# Mutating a nanobody against ferrous iron transport protein A

The target was ferrous iron transport protein A from Planctomycetota.

Target sequence: MSQTVSPTPAPDTPDLTGLTPMHQLKTHQVAEIKYVDASHDDIARLKSMGICQGRRIQLIQAGDPLILKVVGVRIGVSARLAKRVYAEPCCSSGKKC

Starting nanobody, numbered sequentially along the chain: QVQLQESGGGLVQPGGSLRLSCAASGRTDSIDTMSWFRQAPGKEREFVATALWRSGATFYADSVQGRFTVSRDNAKNTVYLQMNSLKPEDTAVYYCAIDLYDSSRLTPDYWGQGTQVTVSS

The two are predicted to dock like this:
């Protein structure tokens, strides 16, 4: 079997390296949402909570539900939904994002 | 339930390659992700790589980026881990794990038994 190192290069297959599923963020970590892998209903529910691509969030409390800070407001997000969301953690200072 | 069976582990020289396989059986209709973790002696288990079942998207721990490639065969409910440029630091028991869609668990829903990878020298 002549497998070249095919980088994940199926052209329509995203590489999420460097991203963290939202339920695995560390307490107090700030991150920017980059990708949502969910059904259309779950995407709609997340958006209604202010959770969408490009949104900056901070993990306040891990668990089920997660407590997030989004646009200055704390919200609870079920672990089921949080696992749909992939975010890029900000630098340790949290100010760079 | 779901059963996971890893295979492909073994002894290899530094710079060598191995290909691990993990086959899922049982109630597999709701697989969301299949992932690889590893645990070296005296260390906590750590994430290695994930393949998302729906999109085919992948992601890797920094320590293996560029050297390991995860891939999936949805028809066989199997994930593979191609490990290239192996280093002694990659020595560990490698575990396959799956998450099911709609699970509320913060940890994987099912784990395999593990397969030993040893990079000697």
């Amino acid at each position: 079997m002549s497998q070249t190192v095919s980088p994940t290069p199926a052209p329509d297959t995203p590489d999420l390296t460097g991203l963290t599923p939202m339920h695995q963020l560390k307490t107090h970590q700030v991150a920017e949402i980059k990708y949502v892998d969910a059904s259309h209903d779950d995407i709609a529910r997340l958006k209604s909570m202010g959770i969408c691509q490009g949104r900056r969030i901070q993990l306040i409390q891990a668990g089920d539900p997660l407590i997030l800070k989004v646009v200055g407001v704390r919200i609870g997000v079920s672990a089921r939904l949080a696992k749909r969301v992939y975010a890029e953690p900000c630098c340790s200072s949290g100010k760079k994002c | 339930q779901v059963q996971l069976q890893e295979s492909g582990g073994g002894l290899v020289q530094p710079g060598g390659s191995l290909r691990l396989s993990c086959a899922a059986s049982g109630r597999t209709d709701s697989i969301d992700t299949m992932s690889w973790f590893r645990q070296a002696p005296g260390k906590e288990r750590e994430f290695v790589a994930t393949a998302l079942w729906r999109s085919g998207a992948t992601f890797y721990a920094d320590s293996v980026q560029g050297r390991f490639t995860v891939s999936r065969d949805n028809a066989k409910n199997t994930v593979y881990l191609q490990m290239n440029s192996l280093k002694p630091e990659d020595t560990a028991v490698y575990y396959c794990a799956i998450d099911l869609y709609d699970s509320s668990r913060l940890t994987p829903d099912y784990w395999g038994q593990g397969t030993q990878v040893t990079v000697s020298s």

All structures and binding effects described here came from computation, not from measurement.

## Trial 1: T33->Y and R105->E

T33->Y with R105->E rendered the binder far less potent at binding the target, as predicted. In CDR1, T33 had only grazed target Y86, while the backbone of CDR3 residue R105 had hydrogen-bonded to target K83. The variant could not be placed reliably, leaving the effects of added bulk and reversed charge unresolved.

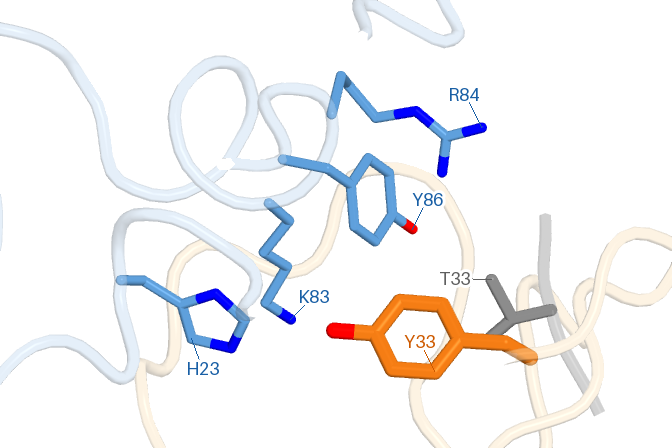
T33->Y near target K83, R84 and Y86, with the old side chain gray, the new one orange and target residues blue. Here and below, any dashes link polar atoms that lie close in one sampled model; the text counts only contacts that most of the models share.

## Trial 2: S104->A and L106->R

The predicted affinity class for S104->A with L106->R, both in CDR3, was improved. S104 had brushed target D64, A79 and R80, whereas A104 settled against A79, a natural partner for a methyl group. L106 had rested on target H23 and G63. R106 instead hydrogen-bonded to the backbone of target H23, lay against target Q24 and bonded to it through its own backbone.

Elsewhere, binder D32 gained a salt bridge to target K83, and binder R105 lost its backbone bond to that lysine. Either mutation could have driven the gain, and the pair became part of the working design.

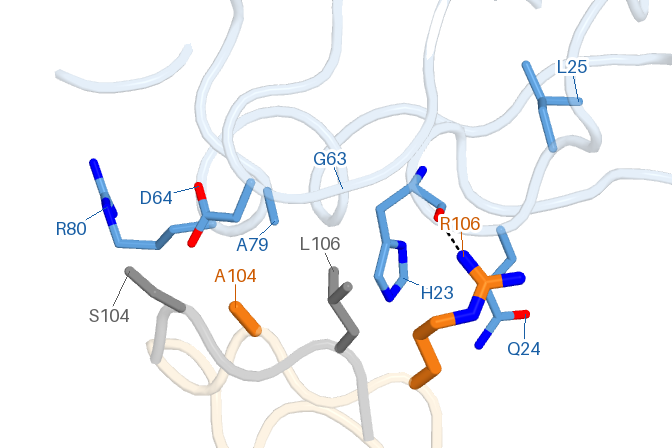
S104->A and L106->R with target H23, Q24, A79 and R80.

## Trial 3: R105->G and R106->Y

After R105->G and R106->Y, the predicted affinity was much lower. In the working design, the R105 backbone had bonded to target H23, and R106 had engaged target H23 and Q24. No dependable complex emerged. Glycine may have loosened CDR3, or tyrosine may have failed to reproduce arginine's hydrogen bonding.

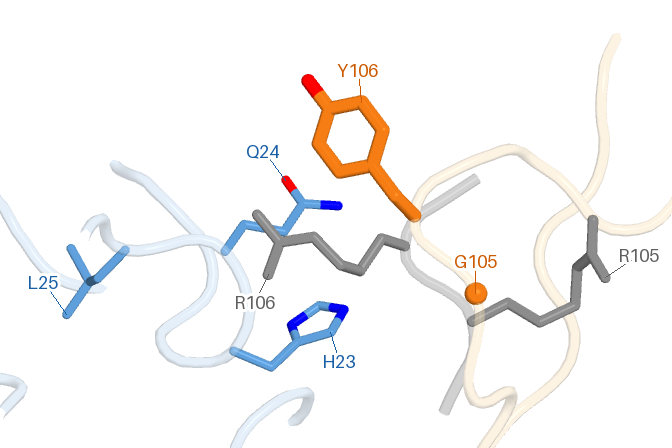
R105->G and R106->Y laid onto the earlier pose beside target H23 and Q24.

## Trial 4: L52->R and G56->L

What L52->R with G56->L produced was far weaker modelled binding. In CDR2, L52 had nestled against target D37 and Y86, and G56 had skimmed target T13. Arginine could in principle pair with that aspartate, but the variant's position was uncertain. Both mutations added bulk, possibly more than the loop could accommodate.

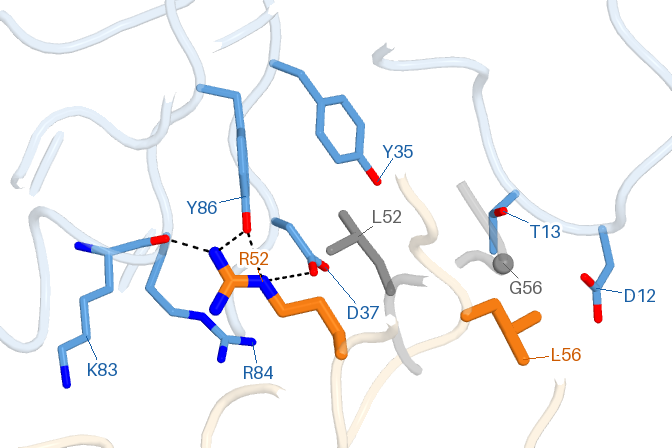
L52->R and G56->L with target T13, D37 and Y86.

## Trial 5: S55->G and R106->Y

The computed binding call for S55->G with R106->Y was a large loss. Glycine removed the CDR2 hydroxyl that had hydrogen-bonded to target Y35, and tyrosine again displaced the arginine at target H23 and Q24. No trustworthy arrangement was found. The repeat cast suspicion on Y106 without isolating it.

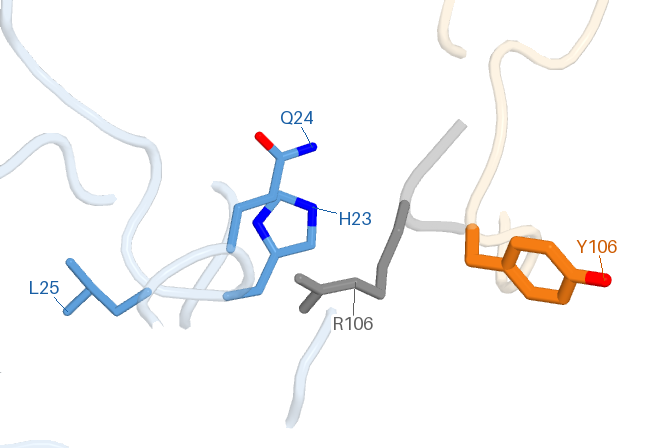
R106->Y laid onto the earlier pose next to target H23 and Q24.

## Trial 6: S55->Y and S103->G

S55->Y with S103->G was predicted to render the binder much less potent. S55 had bonded to target Y35, and the backbone of CDR3 residue S103 to target K83. The binding mode was left undefined. Since variants with either a smaller or a larger residue at 55 fared badly, serine's short polar reach may have suited that site.

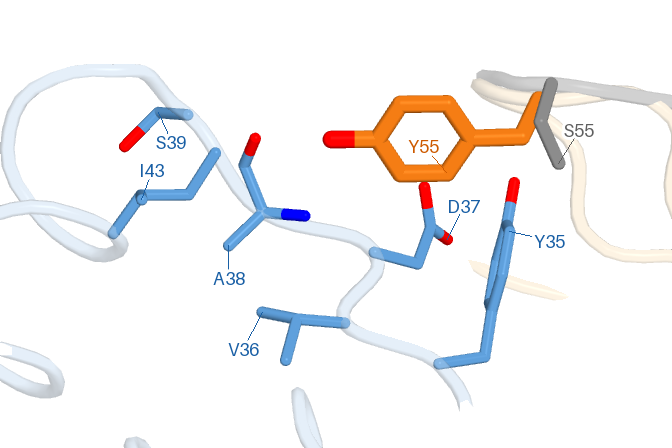
S55->Y laid onto the earlier pose among target Y35, D37 and A38.

## Trial 7: R54->L and Y101->V

For R54->L with Y101->V, the predicted affinity class was severely compromised. CDR2 residue R54 had formed a salt bridge with target D37 and bonded to the backbone of target A38. In CDR3, Y101 had leaned on target A38 and R84 while hydrogen-bonding to target D42 and the S39 backbone. Neither aliphatic side chain could supply those polar bonds, which plausibly explained why no clear placement resulted.

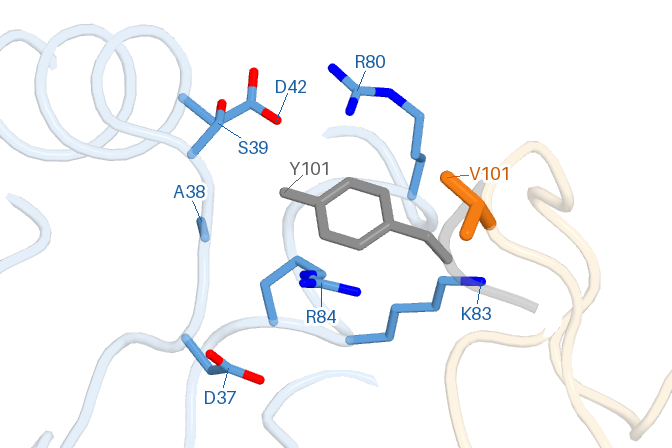
Y101->V with target A38, S39, D42 and R84.

## Trial 8: L52->F and F59->Y

After L52->F and F59->Y, the computed affinity was far lower. L52 had contacted target D37 and Y86, and its CDR2 companion F59 had covered target L16, L19 and Y86. The variant had no convincing fit. A ring at 52 may have crowded the site, or the new hydroxyl at 59 may have suited its largely nonpolar surroundings poorly.

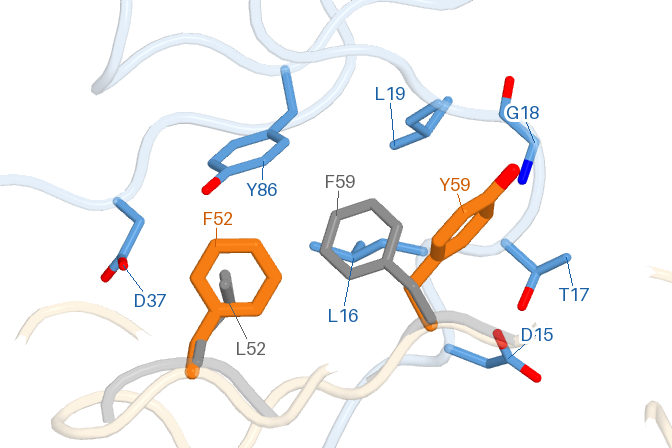
L52->F and F59->Y laid onto the earlier pose by target L16, L19, D37 and Y86.

## Trial 9: D32->G and T58->Y

D32->G with T58->Y produced tighter predicted binding. In CDR1, D32 had formed salt bridges with target K83 and R84 but sat close to the like charge of target D37. G32 gave up both the attraction and the repulsion, only brushing target D37 and R84. In CDR2, Y58 kept threonine's backbone-to-backbone bonds with target P14 and L16 and added contact along the target loop at T13, P14 and D15.

Binder L52 and A57 also gained contact with target Y35, and binder R54 shifted from target D37 toward S39, while binder Q65 lost a bond to target D15. Broader packing, relieved repulsion or both may have outweighed the lost salt bridges. Both mutations entered the working design.

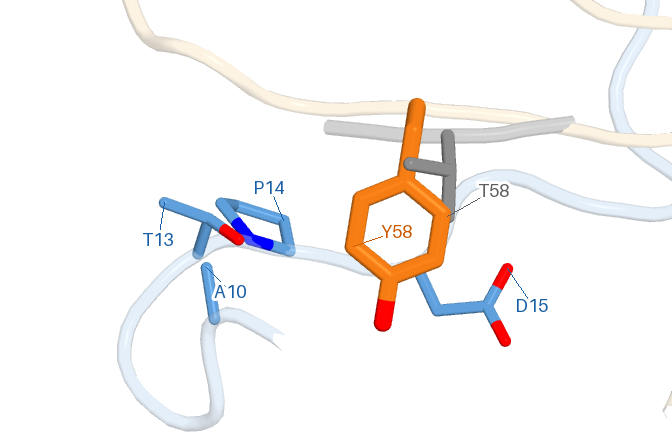
T58->Y alongside target T13, P14 and D15.

## Trial 10: D99->I and S103->T

The predicted binding call for D99->I with S103->T was a heavy loss. Both CDR3 residues had held target K83, D99 by a salt bridge and S103 through its backbone. Isoleucine removed the charge partner, and threonine added a branch that may have disturbed the loop. The complex was too uncertain to tell which mattered.

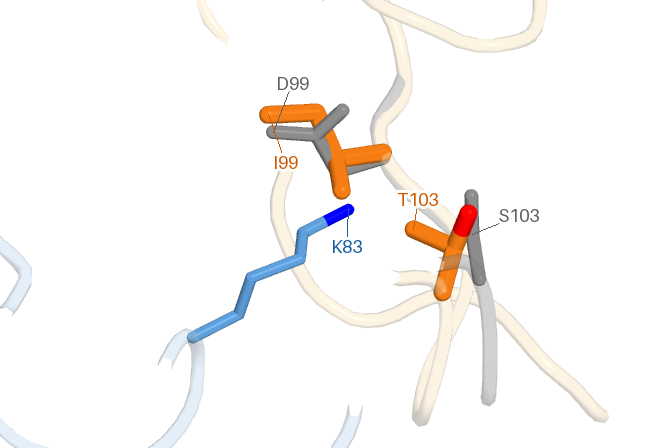
D99->I and S103->T laid onto the earlier pose around target K83.

## Trial 11: L52->M and L100->M

L52->M with L100->M rendered the binder far less potent in the prediction. M52 kept leucine's contacts with target D37 and Y86 but exchanged target Y35 for L16. In CDR3, L100 had lightly touched target K83 and R84, and M100 grazed only K83. These modest shifts did not explain so large a drop.

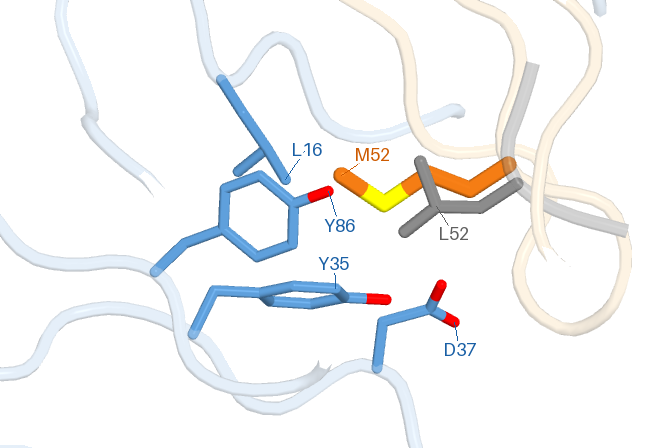
L52->M with target L16, Y35, D37 and Y86.

## Trial 12: D102->Y and A104->S

The computed affinity class for D102->Y with A104->S was badly compromised. In CDR3, Y102 still lay against target R80 but lacked aspartate's salt bridge to it. S104 made the same faint contacts as A104, with target D64, A79, R80 and K83. The lost charge pair was the likelier cause, although the reversion at 104 could have contributed.

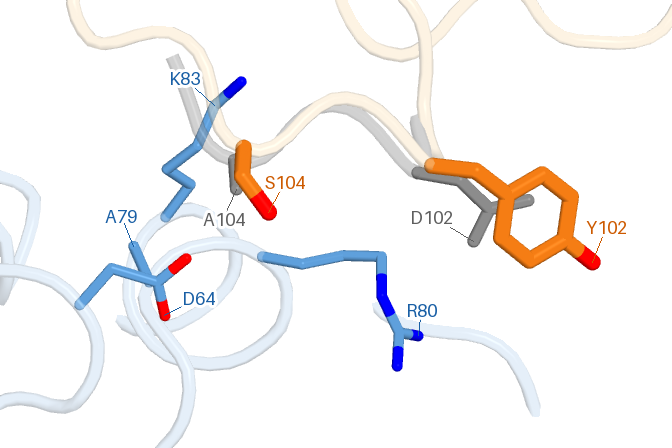
D102->Y and A104->S with target D64, A79, R80 and K83.

## Trial 13: T33->D and Y101->R

After T33->D and Y101->R, the expected affinity was much lower. T33 had hardly reached target Y86, whereas D33 formed a salt bridge with target R84 but approached the negative target D37. R101 lost tyrosine's contacts with target A38, S39, D42 and R84, merely skirting the positive target R80 and K83.

Binder L52, S55 and A57 also let go of target Y35, with S55 bonding to target D37 instead. The new interactions apparently could not offset the losses and the like-charge pairings.

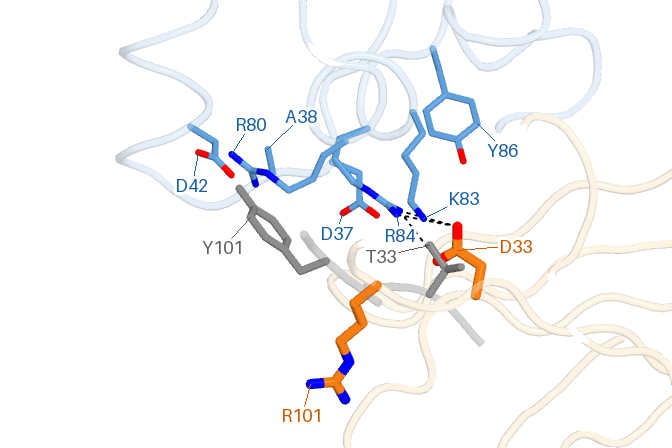
T33->D and Y101->R with target D37, D42, R80, K83 and R84.

## Trial 14: R54->I and Y101->R

What R54->I with Y101->R produced was far weaker predicted binding. By then R54 simply rested on target S39, while Y101 still linked target A38, S39, D42 and R84. No credible complex was obtained. Another poor result without the tyrosine suggested that its ring and hydroxyl mattered, though I54 may have shared the blame.

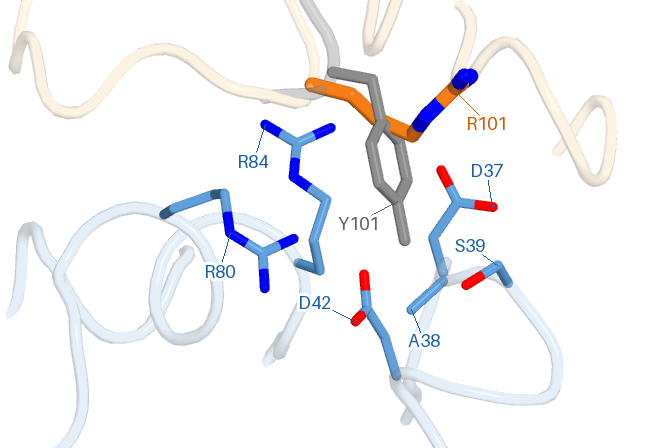
Y101->R among target A38, S39, D42 and R84.

## Trial 15: D102->Y and R105->T

The modelled binding call for D102->Y with R105->T was a steep loss. D102 had paired with target R80, and the R105 backbone had returned to target K83. The variant could not be positioned with confidence. Besides the missing charge at 102, threonine may have altered the loop shape that presented the backbone at 105.

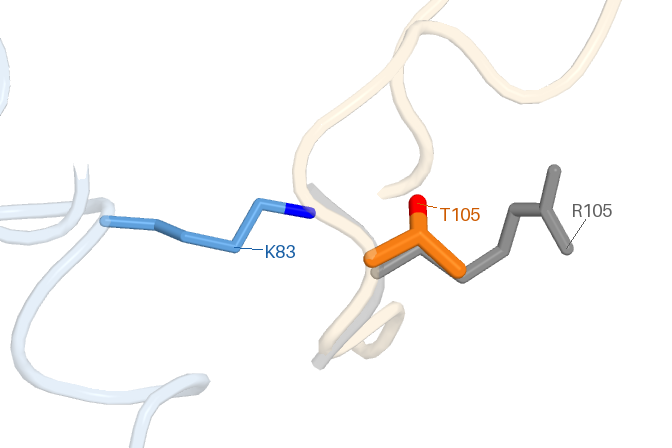
R105->T beside target K83.

## Trial 16: F59->I and L100->S

F59->I with L100->S rendered the binder more potent, by prediction. I59 preserved phenylalanine's nonpolar contacts with target L16 and Y86 but no longer reached target T17. L100 had grazed target K83 and R84, and S100 made no lasting contact. The contacts did not explain the gain, though serine may have better suited a lightly engaged position. Both mutations were kept.

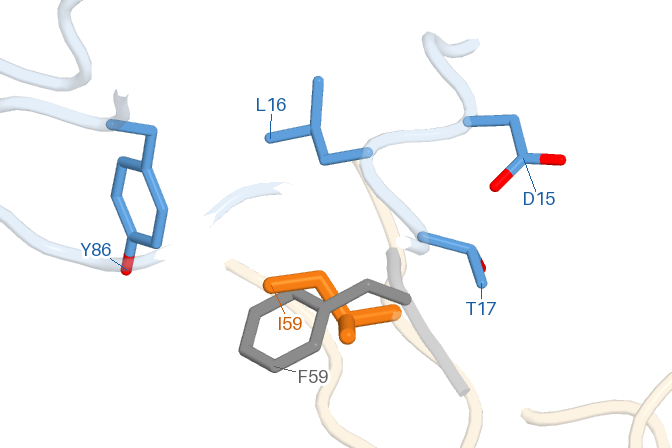
F59->I with target L16, T17 and Y86.

## The resulting design

The design from trial 16 was the best overall, with a confidently modelled interface and far better predicted binding than the start. It carried D32->G, T58->Y, F59->I, L100->S, S104->A and L106->R.

Final sequence: QVQLQESGGGLVQPGGSLRLSCAASGRTDSIGTMSWFRQAPGKEREFVATALWRSGAYIYADSVQGRFTVSRDNAKNTVYLQMNSLKPEDTAVYYCAIDSYDSARRTPDYWGQGTQVTVSS

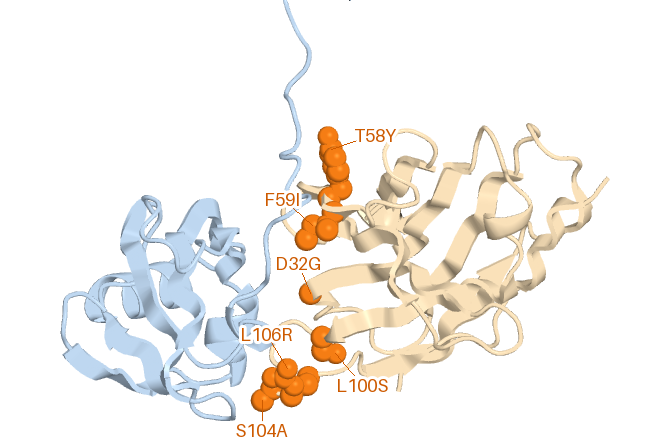
The whole final complex, with the target pale blue, the binder pale orange and side chains differing from the start as orange spheres.

## What the predictions favored

Mutations always came in pairs, so preferences at single positions remained inferences. In CDR2, the predictions favored leucine at 52 against target Y35, D37 and Y86, a small hydroxyl at 55 for target Y35, and arginine at 54 by target A38 and S39. They also favored an aromatic at 58 along target T13 to D15, with its backbone paired to target P14 and L16, and an aliphatic residue at 59 against target L16 and Y86.

In CDR3, they favored acids at 99 and 102 for target K83 and R80, and tyrosine at 101 spanning target A38, S39, D42 and R84. Serine at 103 and arginine at 105 supplied backbone bonds to target K83, while arginine at 106 bonded to the target H23 backbone. Small residues suited binder positions 32, 100 and 104.

The predictions argued against replacing binder L52, R54, S55, Y101, S103 or R105, removing the acids at 99 or 102, and putting tyrosine at 33, 59 or 106. They also disfavored CDR1 acids near target D37, even when those formed salt bridges with nearby basic residues.